Q: How does a minibinder grip a site that combines an exposed backbone edge, needing hydrogen-bond partners, with scattered hydrophobic patches? The target is a GAF domain-containing protein from an unclassified Sphingomonas.

Target: MGVSYFSPPPTGANEAERERAVIESGAIDARGDTVLGTICVELCRQVRGKAALLSILYGETQYVIAAHGFAIGAYSRKNSLSGHALYADDDLFVVPDLAADKRFAENPWVNGEVARFRFYTASLIRPHGRLPVGVISVLDDKPRPSISPAEREVMLAAAADMAARIVQISQDRNTAPVPD

Starting binder: MVEIRMDPERGILSMTMSDGGLAVLLNPGGVPLSALPPFPLSEEEVEESIENAELLSPEVKRRLREALEEYKRSR

Folding the sequences together gives this model.
């Protein structure tokens, strides 16, 4: 049994500024919101995936704050798929077959140690329009050669809806009585 | 091989992957994982998560269930 190697996700030149945006957005504190959870359920149906998850990346951690078909929890960023999606060049990050991609083939989420993820797509979450705090992603255990234009639009719309919902949750929290 | 750990004093259920990656699935006290904000994870949430996680390997799901049930019996 050989040593498993895979590419860790990149960190961008603006990571400190992005992390400030994460804290300012209040996104991690949106955990458990039923509207965000409902969007994850609908994404699985509309994009035909077995899991959908809203991941917020801060420090060395991927915080899964809403999900369907996947566990809400705190996960290491270093072996996350979302860490790669965060700095991708396209509006939508798509990997047709994670097992056929050298960045991911030996990843514990792909290689059978924990799971056998195959298809992955993710769209950036930008609560204030510029800096991404995380991604909304859809996963499946079967590869797919492509995502349809309709499914692409569903992913992008869900990302916008989730970003707006995160802002709304933060605004509601800021209008509640606060001691100071 | 994945190592599943239950810390009965803090109520933290976690797994460590062979690459050193970590997942924290139960953390009812919201114990910070460093200087980060609290992220509480309840027993009900983890039970639903494990049951609904179709993409997790069946062996990992079984072991997570067993660890959680052992913890519930011990407290």
């Amino acid at each position: 049994m050989g040593v498993s190697y895979f590419s860790p996700p990149p960190t961008g030149a603006n990571e400190a500024e992005r992390e400030r945006a994460v804290i300012e957005s209040g996104a991690i504190d949106a955990r458990g919101d039923t509207v965000l959870g409902t969007i994850c359920v609908e994404l699985c149906r509309q994009v035909r995936g077995k899991a959908a998850l809203l991941s917020i990346l801060y420090g060395e951690t991927q915080y899964v704050i809403a999900a369907h078909g996947f566990a809400i929890g705190a996960y290491s960023r270093k072996n996350s798929l979302s860490g790669h999606a965060l700095y991708a060049d396209d509006d939508l990050f798509v990997v047709p077959d994670l097992a056929a991609d050298k960045r991911f083939a030996e990843n514990p989420w792909v290689n059978g140690e924990v799971a056998r993820f195959r298809f992955y797509t993710a769209s950036l979450i930008r609560p204030h329009g510029r800096l991404p705090v995380g991604v909304i992603s859809v996963l499946d255990d079967k590869p797919r050669p492509s995502i349809s234009p309709a499914e692409r639009e569903v992913m992008l719309a869900a990302a916008a809806d989730m970003a707006a919902r995160i802002v709304q949750i933060s605004q509601d929290r800021n209008t509640a009585p606060v001691p100071d | 091989m994945v190592e599943i750990r239950m810390d009965p004093e803090r109520g933290i259920l976690s797994m460590t992957m062979s690459d050193g990656g970590l997942a924290v699935l139960l953390n009812p006290g919201g114990v910070p994982l460093s200087a980060l904000p609290p992220f509480p994870l309840s027993e009900e949430e983890v039970e639903e998560s494990i049951e609904n996680a179709e993409l997790l390997s069946p062996e990992v799901k079984r072991r997570l269930r067993e660890a959680l049930e052992e913890y519930k019996r011990s407290r």

A: This one pairs a strand with that edge and spreads loops over the surrounding surface. All structures and binding outcomes here are computed predictions, not measurements.

Q: In the binder, do aspartate 19 to serine, proline 40 to leucine and leucine 41 to proline favour binding or disfavour it?

A: They disfavour predicted binding. Ser19 still hydrogen-bonds to target Asn79 but loses Lys78 and Pro108, while Pro41 trades target Gly73 for Arg31. Either loop may fit less snugly.

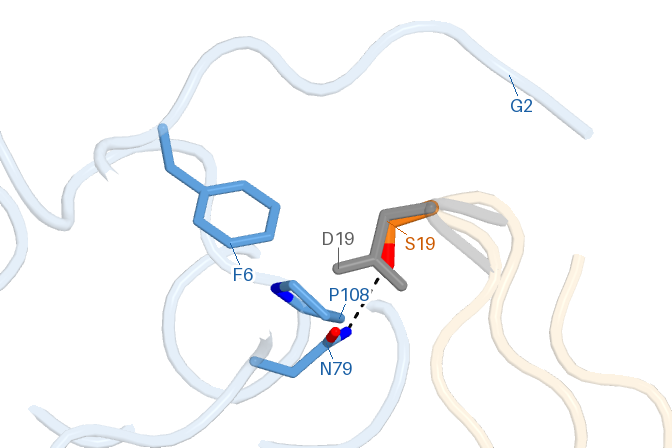
Aspartate 19 to serine, old side chain gray and new orange, with target Phe6, Asn79 and Pro108 in blue. The close-ups each come from a single predicted structure, whose polar contacts are dashed; a bond that most other predictions lack is treated as absent in the text.

Q: Is binding worse than the current lead's after alanine 23 to glutamate, serine 49 to leucine and leucine 56 to tyrosine?

A: Yes, predicted binding is far worse, with no reliable placement. Ala23 lies against target Tyr75 in the lead, and Ser49 hydrogen-bonds to target Ile72's backbone, which leucine's side chain cannot do.

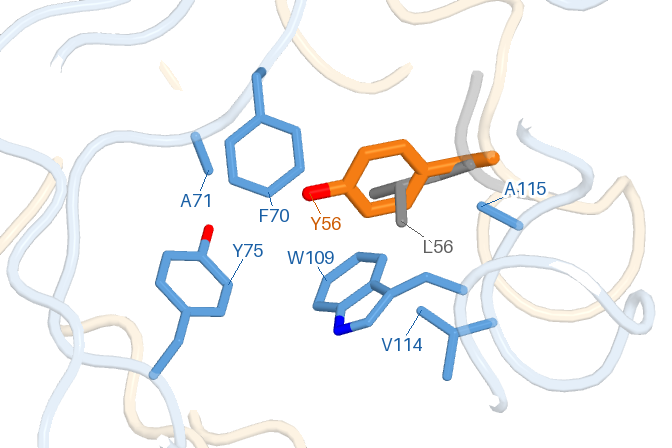
Leucine 56 to tyrosine, with target Trp109, Val114 and Ala115.

Q: Say we introduce leucine 25 to glutamine, alanine 53 to leucine and glutamate 54 to aspartate. Gain, loss or no real change?

A: A large predicted loss. The mutant's position is uncertain, but polar glutamine may cover target Tyr75 less well than the strand's Leu25.

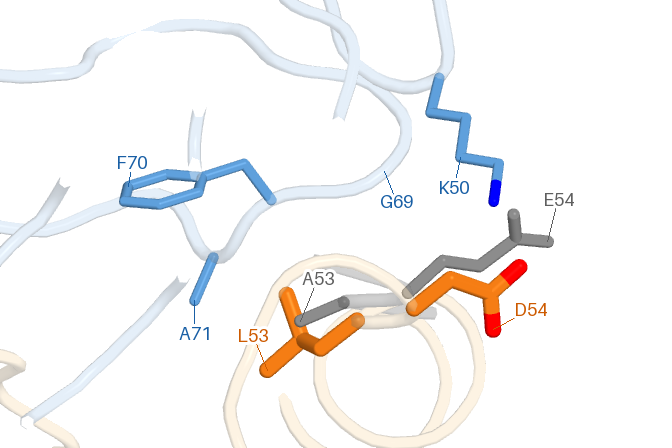
Alanine 53 to leucine and glutamate 54 to aspartate, with target Lys50 and Gly69.

Q: Do aspartate 19 to histidine, glycine 20 to aspartate and glycine 21 to tyrosine favour binding or disfavour it?

A: They strongly disfavour predicted binding, leaving the docking unresolved. Asp19's hydrogen bonds to target Lys78 and Asn79 may be lost, or the larger neighbours may crowd that loop.

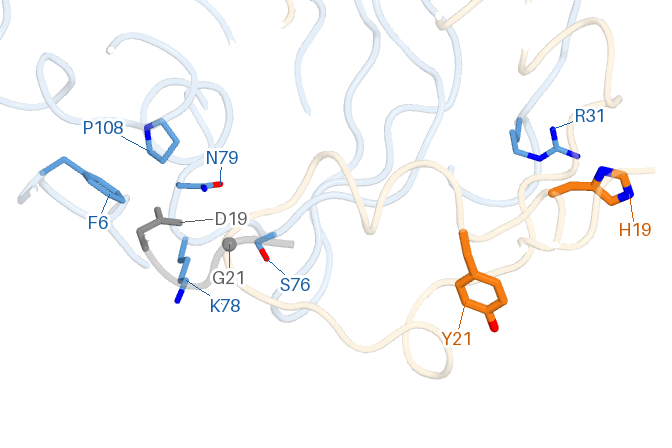
Aspartate 19 to histidine and glycine 21 to tyrosine, overlaid on the lead's pose, with target Lys78 and Asn79.

Q: Is binding worse with just glycine 20 to tyrosine and glycine 21 to tyrosine?

A: Yes, far worse in the prediction, with no dependable pose. These glycines only graze the target, so their value may be smallness or backbone freedom at the strand's start.

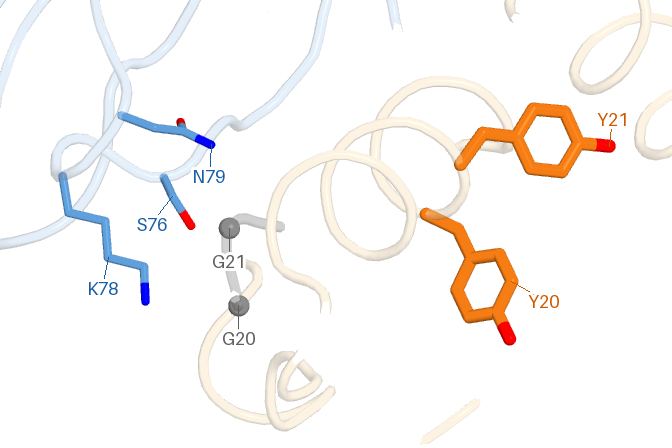
Both glycine to tyrosine replacements, overlaid on the lead's pose, with target Ser76, Lys78 and Asn79.

Q: Take asparagine 52 to serine, alanine 53 to serine and glutamate 54 to tyrosine. Gain, loss or neither?

A: No real predicted change, so the lead stays. Tyr54 settles against target Gly69 while binder Ser49 loses its hydrogen bond, perhaps an even trade.

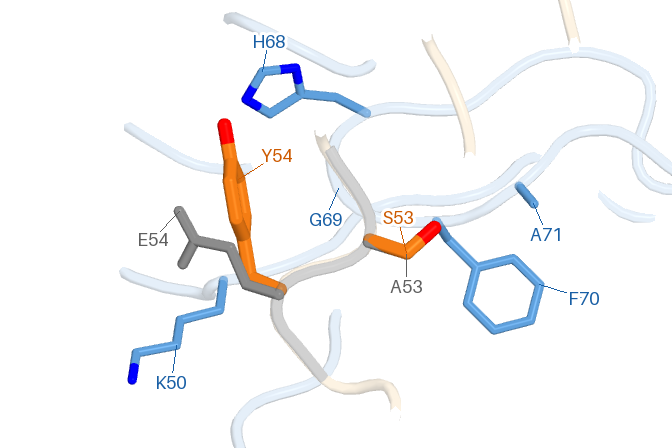
Glutamate 54 to tyrosine and alanine 53 to serine, with target Gly69 and Phe70.

Q: Do alanine 23 to aspartate, leucine 25 to alanine and phenylalanine 39 to isoleucine help or hinder?

A: They greatly hinder predicted binding, and no clear arrangement emerges. The lead's Phe39 nestles among target Ile28, Arg31, Tyr63 and Ile65. Isoleucine may underfill that space, while the other replacements may uncover target Tyr75.

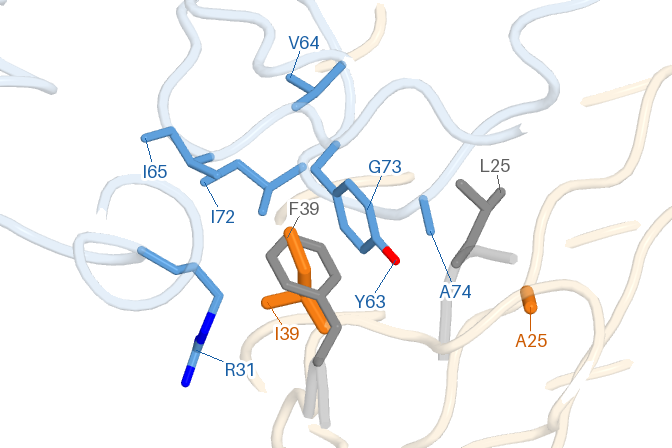
Phenylalanine 39 to isoleucine and leucine 25 to alanine, with target Arg31, Tyr63 and Ile65.

Q: Is binding worse after glycine 20 to leucine, leucine 36 to isoleucine and glutamate 54 to arginine?

A: Yes, computed binding is far worse, without a trustworthy pose. Leu36 touches target Thr61 in the lead, but losing Gly20's flexibility could also matter.

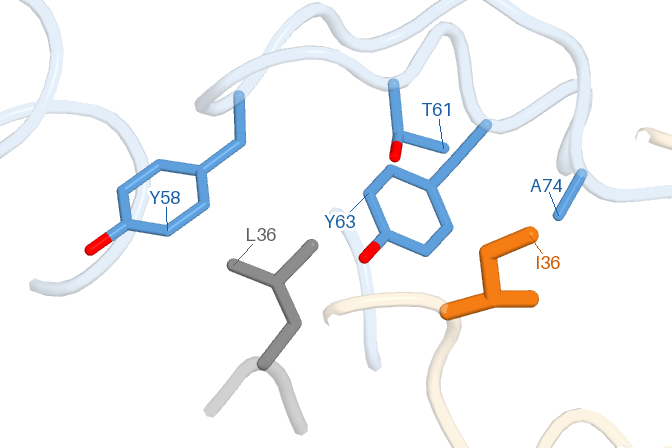
Leucine 36 to isoleucine, overlaid on the lead's pose, with target Tyr58, Thr61 and Tyr63.

Q: Say we make phenylalanine 39 to tyrosine and leucine 55 to lysine. Gain, loss or neither?

A: A large modelled loss, with uncertain geometry. Tyrosine brings a hydroxyl to a mostly hydrophobic patch, and lysine puts charge where Leu55 meets target Lys50, Phe117, Leu139 and Asp141. Either could be costly.

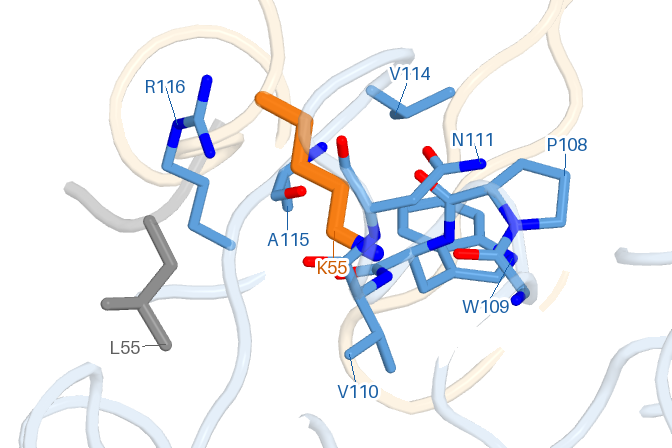
Leucine 55 to lysine, overlaid on the lead's pose, with target Trp109, Val114 and Arg116.

Q: Do methionine 15 to tyrosine, alanine 23 to tyrosine and leucine 56 to lysine favour binding or disfavour it?

A: They sharply disfavour predicted binding, and the mutant cannot be placed reliably. Rigid rings may not fit where flexible Met15 meets target Trp109 and small Ala23 meets target Tyr75.

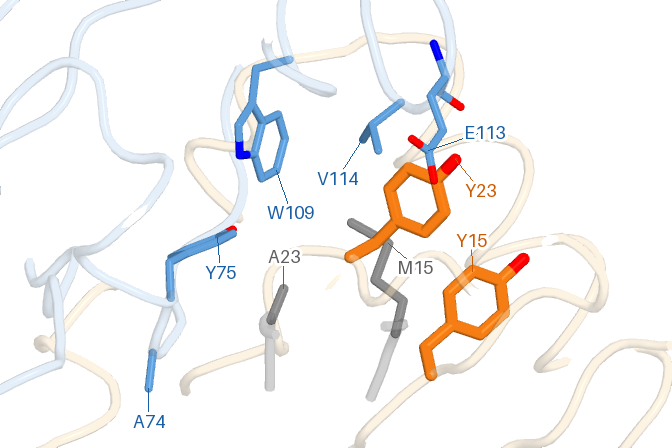
Alanine 23 and methionine 15 to tyrosine, overlaid on the lead's pose, with target Tyr75 and Trp109.

Q: Is binding worse after serine 18 to tyrosine and leucine 55 to lysine?

A: Yes, far worse as modelled, with no settled pose. Lys55 is again suspect, but replacing Ser18 may also break a hydrogen bond to target Glu113.

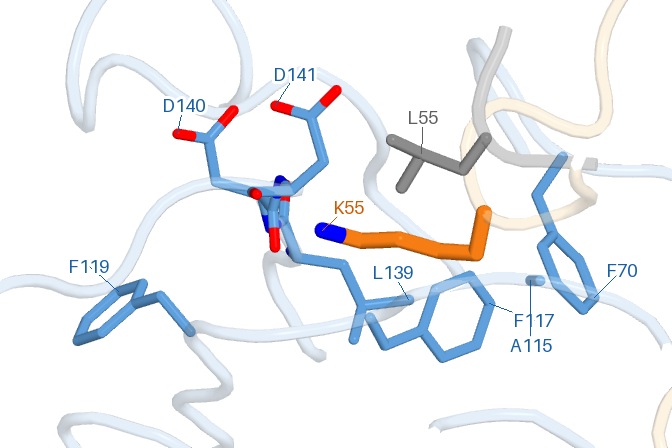
Leucine 55 to lysine, overlaid on the lead's pose, with target Phe117, Leu139 and Asp141.

Q: Take valine 24 to isoleucine and alanine 35 to glycine. Gain, loss or neither?

A: A predicted gain, making this the current lead. Ile24 keeps the backbone pairing with target Ala74, and binder position 35 makes no lasting contact either way, so the contacts leave the improvement unexplained.

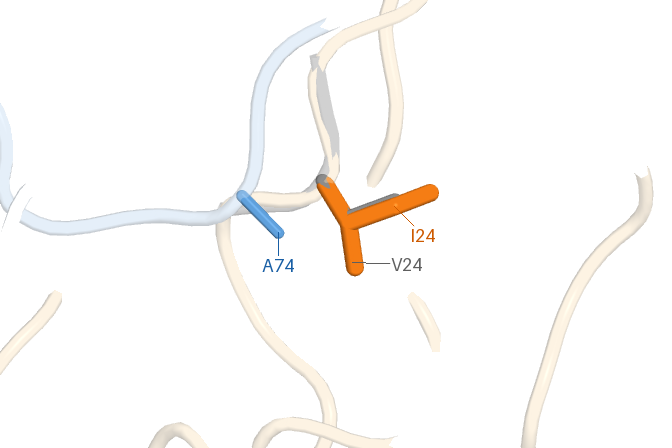
Valine 24 to isoleucine, with target Ala74.

Q: On that lead, do leucine 22 to glutamine, leucine 36 to alanine and asparagine 52 to serine help or hinder?

A: They help predicted binding, and all carry forward. Gln22 preserves the backbone bonds to target Ser76, and Ser52 stays peripheral. Ala36 exchanges target Thr61 for Tyr58 and Tyr63, while binder Pro37 reaches target Ile23, suggesting the loop seats better.

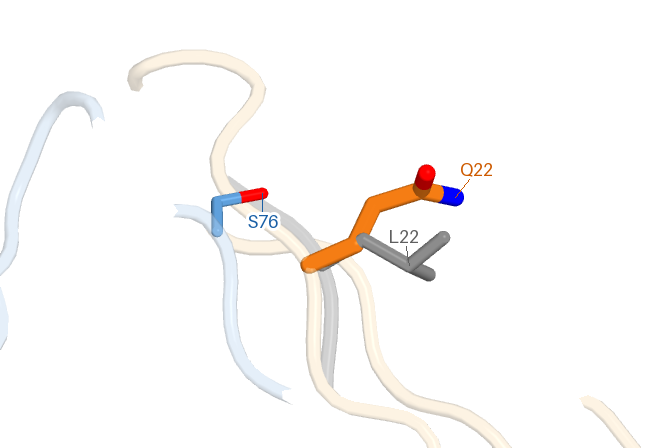
Leucine 22 to glutamine, with target Ser76.

Q: Is binding worse after glycine 21 to serine and serine 57 to glutamine?

A: No, predicted binding is about the same, and neither is kept. Ser21 hydrogen-bonds to target Asn79, and Gln57 to target Gly112's backbone. Such bonds may merely repay the cost of displacing water.

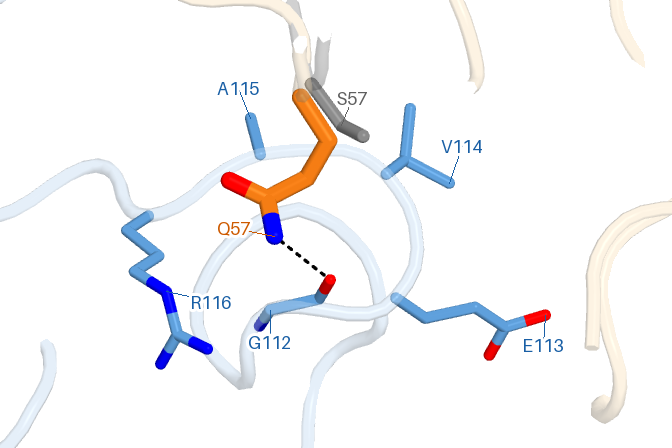
Serine 57 to glutamine, with target Gly112 and Val114.

Q: Say we combine proline 32 to isoleucine, leucine 33 to serine and serine 57 to glutamine. Gain, loss or neither?

A: A predicted gain, and all are kept. Unlike proline, Ile32 rests against target Thr61, Tyr63 and Ala74, while Ser33 gives up Leu33's contact with that tyrosine. Gln57 again bonds to target Gly112. The new hydrophobic packing plausibly helps, though no mutant isolates it.

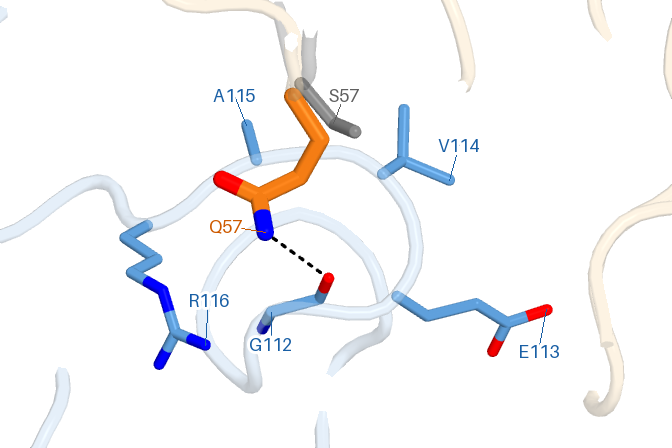
Serine 57 to glutamine, with target Gly112, Glu113 and Val114.

Q: Which design is best overall?

A: That one, with a confidently modelled interface and far better predicted binding than the start: MVEIRMDPERGILSMTMSDGGQAILLNPGGVISSGAPPFPLSEEEVEESIESAELLQPEVKRRLREALEEYKRSR

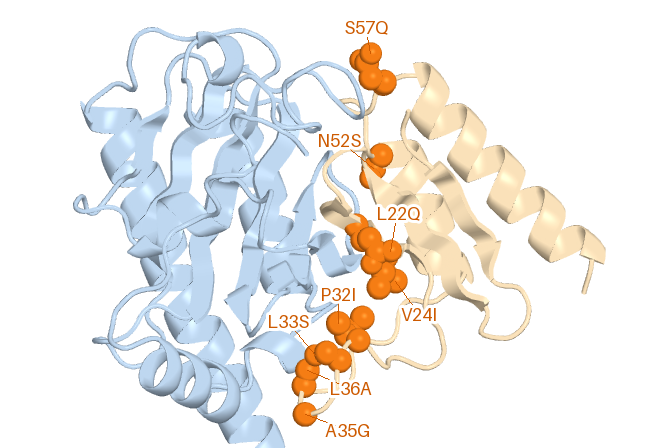
The final complex, target pale blue and binder pale orange, with side chains changed from the start as orange spheres.

Q: What does this target want from a binder?

A: The predictions favour a strand whose positions 22 and 24 pair with the backbone of target Ser76 and Ala74. Around it they favour nonpolar side chains: Ala23 and Leu25 on target Tyr75, Met15 and Met17 on target Trp109, Ile32 and Phe39 by target Tyr63, and Leu55 on target Phe117. Small polar Ser18 and Asp19 supply hydrogen bonds to target Glu113 and Asn79.

They argue against bulk at binder positions 20 and 21, charge or bulk at 23, lysine at 55, and disturbing Leu25 or Phe39, though each warning rests on combined replacements.